# A nanobody against an SHSP domain protein from Candidatus Methanomassiliicoccus intestinalis

The target was a small heat shock protein (SHSP) domain-containing protein from Candidatus Methanomassiliicoccus intestinalis; the sequence may cover only one domain. Its binding site lay mostly on beta strands and the loops adjoining them.

Target sequence: MMNEYEVDTVQEREQYKIQIKLPGVDAGDIALEATDAGFCISIGDNSQCFILSHSVDVDNSRAAFDGETLYLEMPIKFPIHGKRLNISSGCLDMGEGKHSCV

Starting design, a 124-residue nanobody (VHH): QVQLVESGGGLVQAGDSLRVSCAGSGFTDIIPYAGWFRQAPGKEREFVASINFVGRPFYADSVRGRFTISRDNAESMMYLQMNSLKPEDTAVYYCAANVETGGSYNDPDDYAYWGQGTQVTVSS

Folding the sequences together gives this model.
């Protein structure tokens, strides 16, 4: 409660977009540290850590502070790109040599 | 099942050093904070040190500069190096894990998992 920041995380297809409300905080007082598993933010005696469900590319992550809101953009290391698979009529031989075909 | 097991406690003299260890098992994923608390007879359990998942340590004022927390994630081990020990450091030392995202690094009520403790006694 007293140590909780207002954090809004939006997962897009290829990145997380994160907003952290920090009114009245100087940029030089913000310690933002991350691994591919998530991030921690520390300001004075307050510290919070957030674990993300998808691994992130820390080296290509960006952070910017406008004096009120800290914005993070953290690319997802292995983004999911769906494809429609083609379904052929026929058989797949999966190494056991016995399959029914339709 | 999560288990934490401390070791390395003992009897030492003031000014000595001692290293206590915490072996963890059964955790499925990243632990936001792992840390050490201590409890002397007749006192409440108090924060000693913690380390978050990015490797930043935090210390109680009473031990800052004397104690060093470290972690070996590959071996699921956490260590507390205690230098320049004082009789006031006498306590049972507990390792603990806080798995709550957004939890406090120093509030024992936020730590869900605890070891059974190891006794450290510092004689004058």
């Amino acid at each position: 409660m007293m140590n909780e920041y207002e954090v809004d995380t939006v997962q897009e297809r290829e990145q997380y977009k994160i907003q952290i409300k920090l009114p009245g905080v100087d940029a030089g007082d913000i310690a933002l540290e991350a691994t591919d598993a998530g991030f921690c933010i520390s300001i004075g005696d307050n510290s919070q850590c957030f674990i993300l469900s998808h691994s992130v590319d820390v080296d290509n992550s960006r952070a910017a502070f406008d004096g009120e809101t800290l914005y993070l953009e953290m690319p997802i290391k292995f983004p999911i790109h769906g494809k429609r698979l083609n379904i052929s009529s026929g058989c797949l031989d999966m190494g056991e040599g016995k399959h029914s075909c339709v | 099942q999560v288990q934490l097991v401390e070791s390395g406690g003992g009897l030492v003299q003031a000014g000595d050093s001692l290293r206590v260890s915490c072996a963890g098992s059964g955790f499925t994923d990243i632990i936001p904070y792992a840390g050490w608390f201590r409890q002397a007879p007749g006192k409440e359990r108090e924060f000693v040190a913690s380390i978050n998942f990015v490797g930043r340590p935090f210390y109680a004022d009473s031990v800052r500069g004397r104690f060093t927390i470290s972690r070996d994630n590959a071996e699921s081990m956490m260590y507390l190096q205690m230098n320049s020990l004082k009789p006031e450091d006498t306590a049972v030392y507990y390792c603990a894990a806080n798995v709550e995202t957004g939890g406090s690094y120093n509030d024992p009520d936020d730590y869900a998992y605890w070891g059974q403790g190891t006794q450290v006694t510092v004689s004058s």

All structures and changes in binding described here were computed, and none was measured. Residues are numbered sequentially along each chain, not by an antibody scheme. A script chose the replacements, all in the binder, and each mutant was built from and compared with the best design so far.

## CDR2 and its neighbours on the target's strands

The first replacement, p.Asn52Tyr, changed a CDR2 residue that rested against target Cys40 and Cys49. It was predicted to be harmful, and the mutant could not be placed reliably on the target. A tyrosine ring probably needed more room than this position offered.

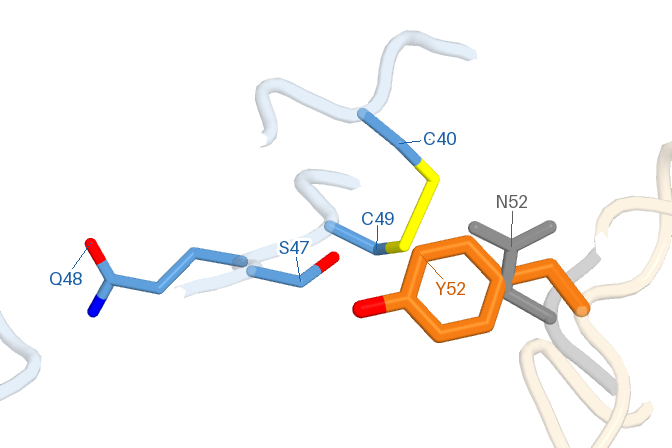
Binder p.Asn52Tyr laid onto the earlier design's pose near target Cys40, Ser47 and Cys49, with the old side chain gray, the new one orange and target residues blue. Only one of the repeated predictions is pictured each time, with dashes for its possible hydrogen bonds; some don't hold up in repeat predictions, and the text doesn't count them.

In p.Ile30Val + p.Phe58Tyr + p.Gly102Leu + p.Gly103Glu, all three CDRs changed. Binder Ile30 had touched target Ala37 and Ile51, while Phe58 lay against target Ser47 and Gly103 grazed it. The backbone of binder Gly102 had hydrogen-bonded to target Gln48 and to the backbone of Cys49. The combination was expected to reduce affinity and gave no dependable pose. Side chains in place of the glycines may have obstructed the close backbone approach, though no single replacement could be blamed.

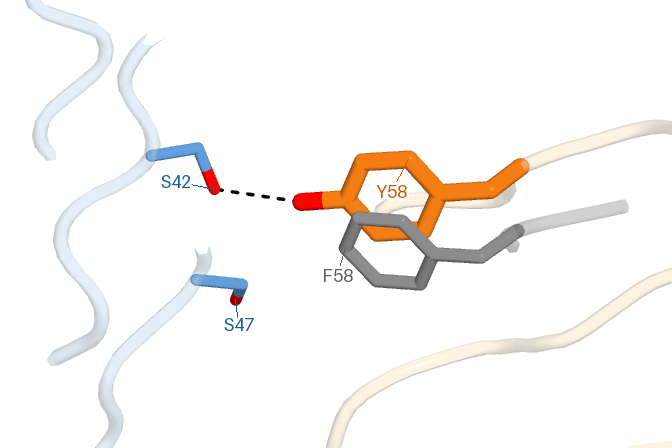
Binder p.Phe58Tyr beside target Ser42 and Ser47.

Binder Val54, in CDR2, sat against target Glu33, Ala34, Thr35 and Cys40. The replacement p.Val54Thr was predicted to be harmless, with no clear gain. Threonine kept the same contacts, presumably because it has nearly the shape of valine and its hydroxyl was tolerated here.

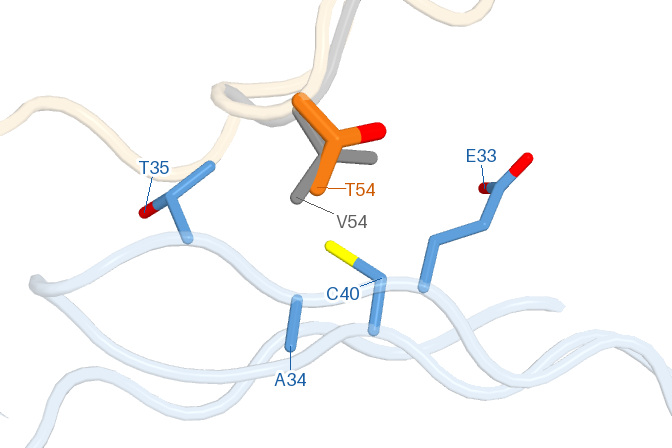
Binder p.Val54Thr with target Glu33, Ala34, Thr35 and Cys40.

Next, p.Phe53Ala removed a CDR2 ring that spread over target Thr35, Ala37, Gly38, Phe39, Cys40, Cys49 and Ile51. Reduced affinity was expected, and no convincing complex emerged. A methyl group probably could not cover this broad, largely nonpolar patch.

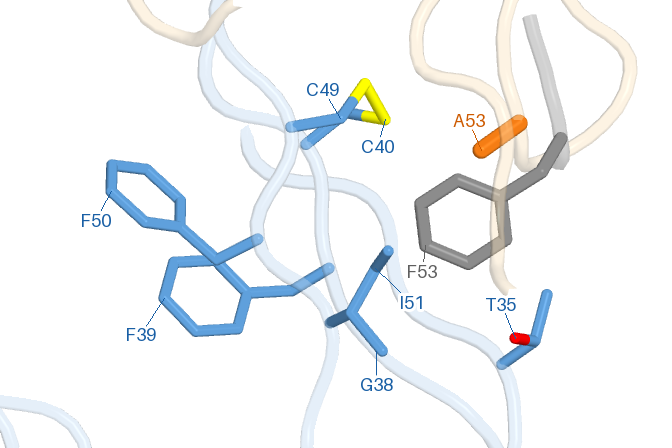
Binder p.Phe53Ala with target Thr35, Gly38, Phe39, Cys40, Cys49 and Ile51.

The next mutant was p.Tyr33Phe + p.Val54Ala + p.Thr101Ser + p.Ser104Thr. Binder Tyr33, in CDR1, had hydrogen-bonded to the side chain and backbone of target Ser47 and leaned on Cys49. Binder Val54 covered target Glu33 to Thr35 and Cys40, binder Thr101 bonded to the backbone of target Cys49, and binder Ser104 had no lasting partner. The set was predicted to be harmless but no improvement, and was not kept.

The new Phe33 touched target Ser47, Gln48 and Cys49, while binder Ala54 reached only target Glu33. Binder Ser101 bonded to the backbone of target Ile51, Thr104 brushed target Ser47, and the unchanged Tyr105 gained contact with target Asn46. Gains and losses may have cancelled.

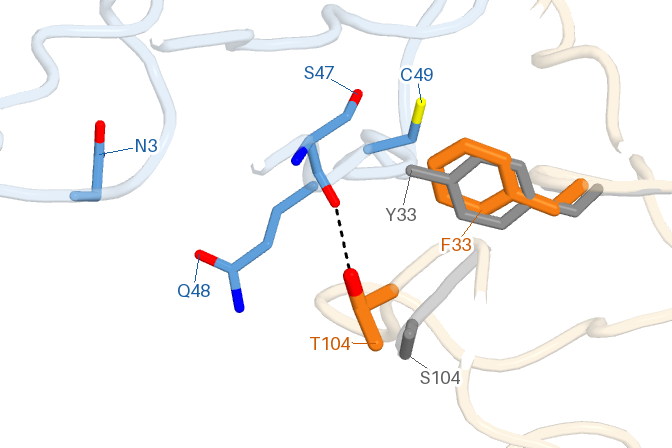
Binder p.Tyr33Phe + p.Ser104Thr near target Asn3, Ser47, Gln48 and Cys49.

The replacement p.Arg56Glu reversed the charge of a CDR2 residue that formed a salt bridge with target Glu33. This was predicted to be harmful, leaving the binding pose uncertain. An attraction had probably become a repulsion between carboxylates.

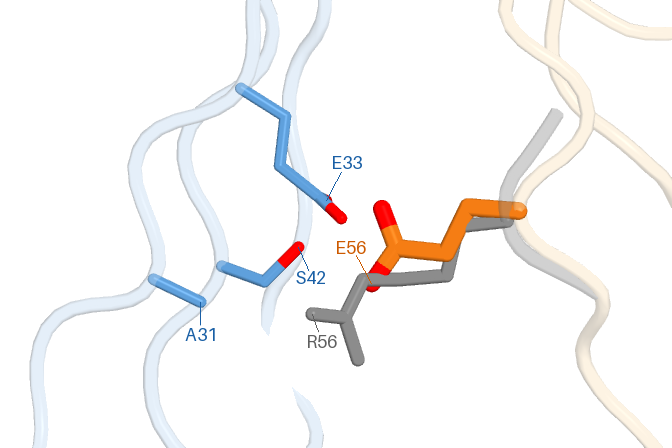
Binder p.Arg56Glu laid onto the earlier design's pose near target Ala31, Glu33 and Ser42.

## CDR1 and CDR2 around target Ser47, Cys49 and Glu33

On its own, p.Tyr33Phe removed the hydroxyl from the binder residue that hydrogen-bonded to target Ser47 and lay against Cys49. It was expected to enhance affinity, and this mutant became the best design so far. The ring still met both target residues, without the hydrogen bonds. Those bonds may not have repaid the cost of taking the hydroxyl out of water. The result also suggested that the accompanying replacements had masked this benefit earlier.

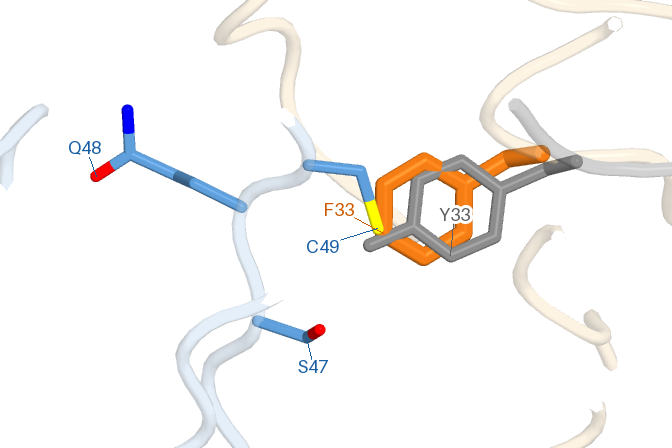
Binder p.Tyr33Phe with target Ser47, Gln48 and Cys49.

Then came p.Pro32Arg + p.Asn52Phe + p.Phe58Tyr + p.Tyr105Arg. Binder Pro32 had touched target Ile51, Asn52 target Cys40 and Cys49, and Phe58 target Ser42 and Ser47. Binder Tyr105, in CDR3, had lain along target Asp45 and Asn46, bonding to the Asp45 backbone. The mutant was predicted to be very harmful and had no trustworthy pose. A ring at binder position 52 may again have caused crowding, but the other replacements could also have contributed.

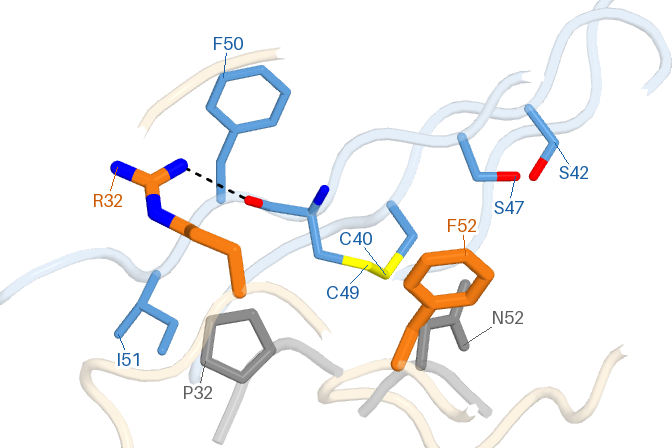
Binder p.Pro32Arg + p.Asn52Phe near target Cys40, Ser47, Cys49 and Ile51.

In p.Phe33Leu + p.Phe53Ile + p.Val54His + p.Ser104Leu, the binder lost the Phe33 ring on target Ser47 and Cys49 and the Phe53 ring on the patch around target Phe39. Binder Val54 had adjoined target Glu33 to Thr35 and Cys40, while Ser104 made no steady contact. A large reduction in affinity was expected, and the complex could not be modelled with confidence. Branched aliphatic side chains may have been poor substitutes for flat rings, although neither was tested alone.

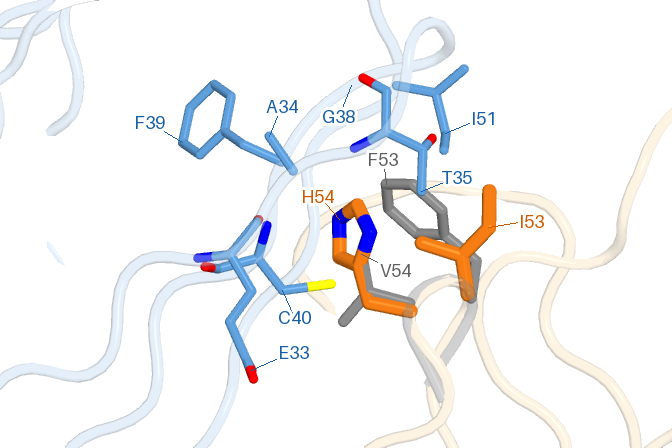
Binder p.Phe53Ile + p.Val54His laid onto the earlier design's pose near target Glu33, Thr35, Phe39 and Cys40.

With p.Arg56Ser, the binder's salt-bridge partner for target Glu33 became small and neutral. The prediction was that this was harmful, and no reliable pose was found. Since serine brings no repulsion, losing arginine's charge and reach appeared costly in itself.

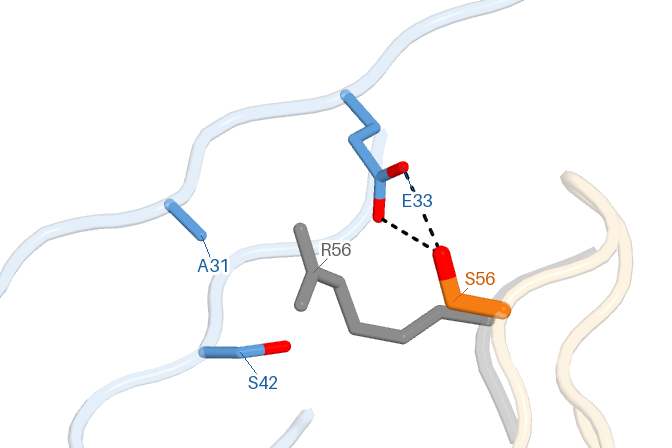
Binder p.Arg56Ser near target Ala31, Glu33 and Ser42.

The mutant p.Phe53Gly + p.Phe58Leu + p.Gly103Ser + p.Tyr105Arg replaced the binder rings on the target's Phe39 patch (Phe53), on target Ser42 and Ser47 (Phe58), and on target Asp45 and Asn46 (Tyr105). Binder Gly103 had only skimmed target Ser47 and Gln48. Together the replacements were predicted to be very harmful, with no settled placement on the target. Given the earlier alanine result, losing Phe53 was a likely contributor.

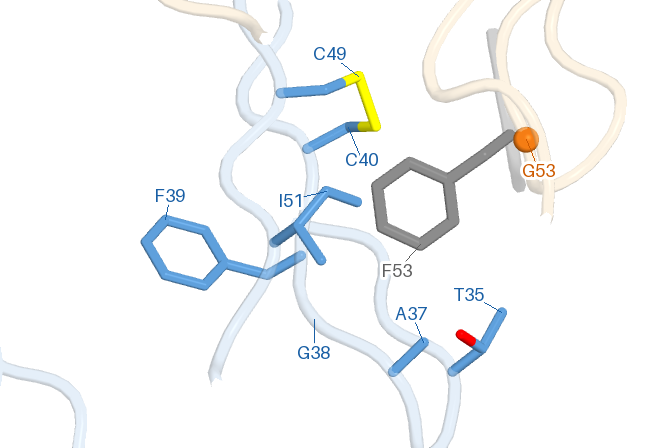
Binder p.Phe53Gly laid onto the earlier design's pose near target Thr35, Phe39, Cys40, Cys49 and Ile51.

## CDR3 at the target's Asp45 loop, and the flanking CDRs

The replacement p.Tyr105Asn shortened the CDR3 residue that lay on target Asp45 and Asn46 and bonded to the Asp45 backbone. It was expected to enhance affinity greatly and was carried forward.

Binder Asn105 hydrogen-bonded to the backbone of target Asp45 and Ser47, sat against Asn46 and Ser47, and paired its own backbone with that of Ser47. Binder Asn106 gained a hydrogen bond to target Asn46, and binder Phe58 reached target Asp45. The compact amide probably let CDR3 settle closer to this polar stretch, extending the backbone pairing already made by binder Gly102.

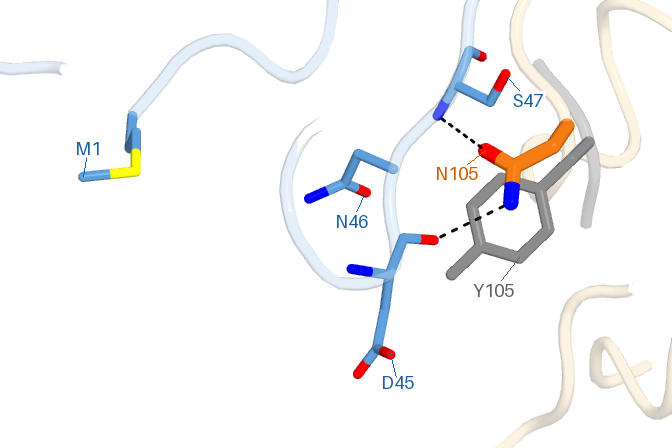
Binder p.Tyr105Asn with target Asp45, Asn46 and Ser47.

In CDR2, p.Arg56Tyr put an aromatic ring in place of the salt bridge to target Glu33. This was predicted to be very harmful. Binder Tyr56 still touched target Glu33, and binder Asn52 gained a hydrogen bond to it. However, binder Val54 lost target Cys40 and binder Phe58 lost target Asp45. Binder Asp110 also moved away from the like charge of target Glu4, evidently without compensating. Taken with the glutamate and serine mutants, this suggested that target Glu33 needed a positive partner.

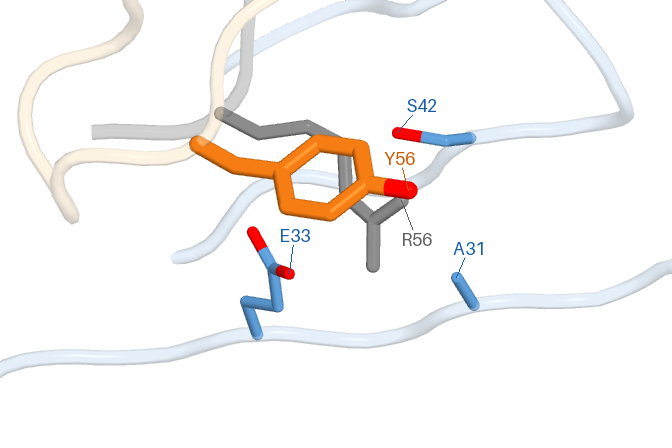
Binder p.Arg56Tyr near target Ala31, Glu33 and Ser42.

Next was p.Ala34Met + p.Val54Ile + p.Thr101Asn + p.Ser104Thr. Binder Ala34 had no steady target contact, and binder Val54 now touched target Glu33, Ala34 and Cys40. Binder Thr101 bonded to the backbone of target Ile51, while Ser104 lightly brushed target Asn3, Glu4, Ser47 and Gln48. The combination was predicted to be helpful and became the best design so far.

Binder Ile54 added contact with target Thr35. Binder Asn101 kept the bond to target Ile51 and also met Phe50, and binder Thr104 settled against target Glu4 and Gln48. Binder Met34 still had no steady partner. Slightly larger side chains may have filled gaps around the interface, but the gain could not be assigned to any one of them.

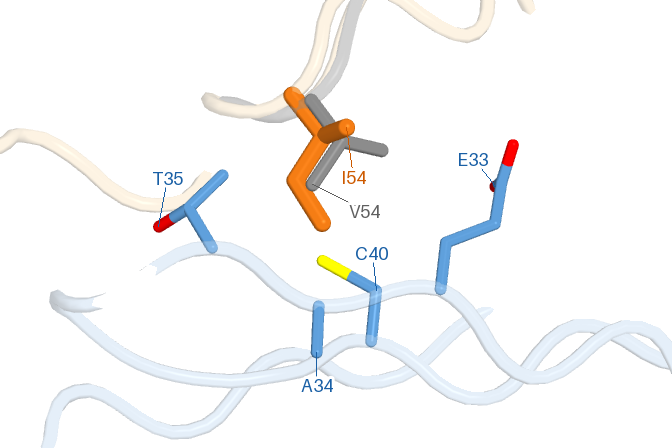
Binder p.Val54Ile with target Glu33, Ala34, Thr35 and Cys40.

The mutant p.Phe53Asp + p.Phe58Ala + p.Gly102His + p.Gly103Met altered CDR2 and CDR3 together. Binder Phe53 had covered the target's Phe39 patch, and Phe58 target Ser42, Asp45 and Ser47. Binder Gly102 had bonded through its backbone to target Gln48 and Cys49, with Gly103 just touching target Ser47 to Cys49. Affinity was expected to fall sharply, and no credible pose remained. A charge on the nonpolar patch, a lost ring and a crowded backbone were all plausible causes.

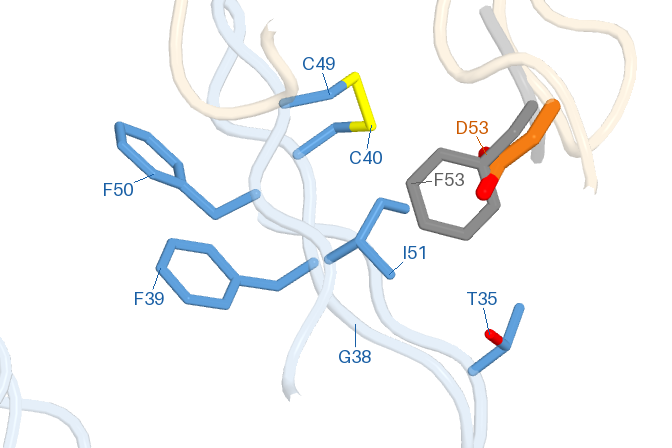
Binder p.Phe53Asp laid onto the earlier design's pose near target Thr35, Phe39, Cys40, Cys49 and Ile51.

In CDR1, p.Pro32Trp enlarged a residue that only grazed target Cys49 and Ile51. It was predicted to be harmful. The tryptophan did lie against target Gly38, Cys40, Cys49 and Ile51, but its neighbours shifted. Binder Ile30 traded target Ile51 for Thr35, binder Phe33 lost target Gln48, and binder Asn52 lost target Cys40. Binder Asn52 and Phe53 both picked up target Glu33. The indole seemed to gain its contacts by displacing better ones, and losing proline may also have loosened the loop.

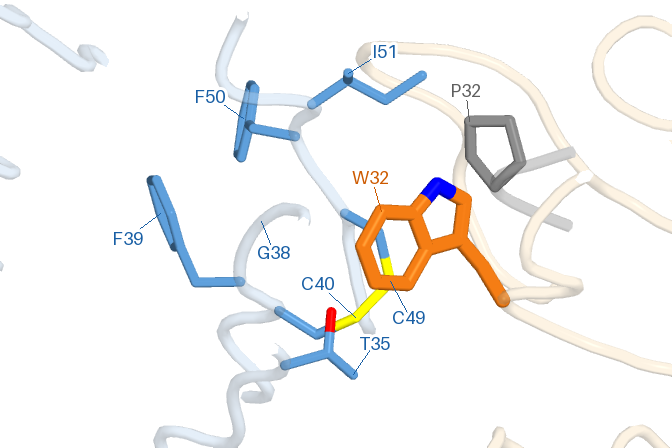
Binder p.Pro32Trp with target Gly38, Cys40, Cys49 and Ile51.

## The acidic stretch of CDR3

The replacement p.Asp109Asn neutralized a binder residue with no steady target contact. It was predicted to be harmless, offered no advantage and was not kept. The asparagine found no partner either, so the position probably lay too far from the target to matter.

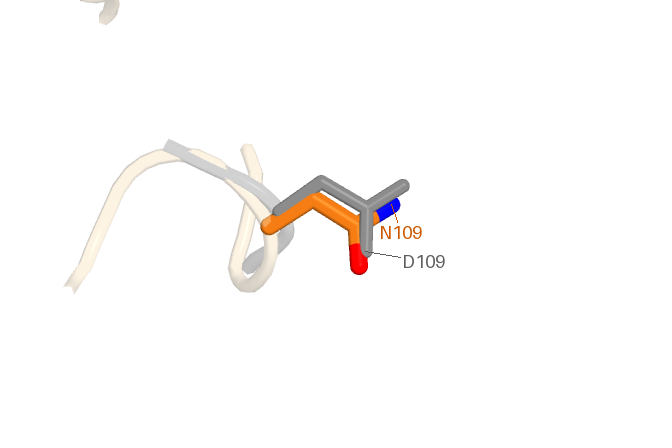
Binder p.Asp109Asn, with no target residue close enough to draw.

Its neighbour also lacked a lasting contact at this stage, and p.Asp110Asn removed that charge instead. Affinity was expected to stay about the same, so the best design so far stood. Binder Asn110 made no steady contact, and any repulsion between the old aspartate and target Glu4 was presumably weak.

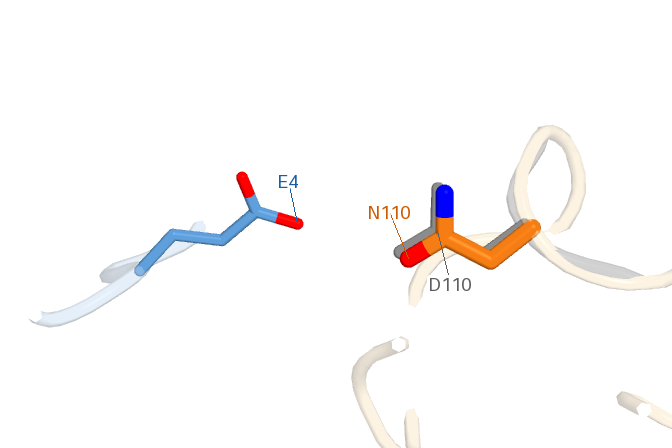
Binder p.Asp110Asn near target Glu4.

## The whole interface

The best design overall carried p.Tyr33Phe + p.Ala34Met + p.Val54Ile + p.Thr101Asn + p.Ser104Thr + p.Tyr105Asn. It was expected to have much higher affinity than the starting design, and its interface was modelled with confidence.

Final sequence: QVQLVESGGGLVQAGDSLRVSCAGSGFTDIIPFMGWFRQAPGKEREFVASINFIGRPFYADSVRGRFTISRDNAESMMYLQMNSLKPEDTAVYYCAANVENGGTNNDPDDYAYWGQGTQVTVSS

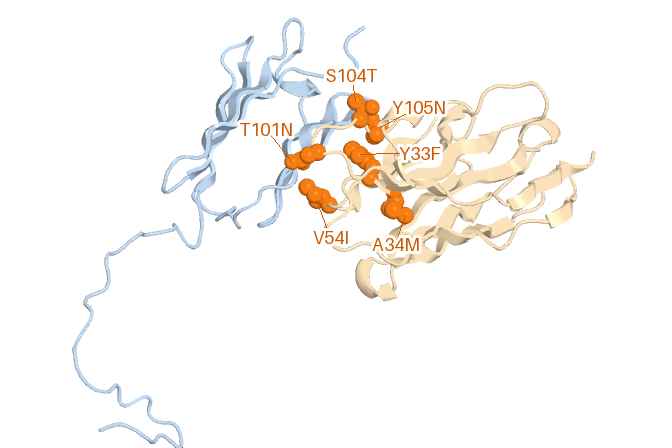
The final complex, with the target pale blue, the binder pale orange and the side chains that differ from the start as orange spheres.

On the target's strands, the predictions favored binder Phe53 over the nonpolar patch around target Phe39, Cys40 and Ile51, and binder Phe33, without a hydroxyl, against target Ser47 to Cys49. They favored a compact residue at binder position 52 and the positive Arg56 opposite target Glu33. Binder position 54 was more forgiving, accepting valine, threonine or isoleucine.

Along CDR3, they favored hydrogen bonds to the target's backbone, made by Asn101, Gly102 and Asn105, the last giving the largest predicted gain from a single replacement. Binder Gly102, Gly103 and Phe58 were changed only in combinations, all predicted to be harmful, so keeping them was the cautious choice. In the binder framework, Arg64 formed a salt bridge with target Asp45 and Asp61 lay near the same negative charge, but neither was tested.

The predictions argued against bulky rings at binder positions 32 and 52, against shrinking Phe53 and against removing the charge of Arg56. They showed no benefit in neutralizing CDR3 aspartates that made no steady contact with the target.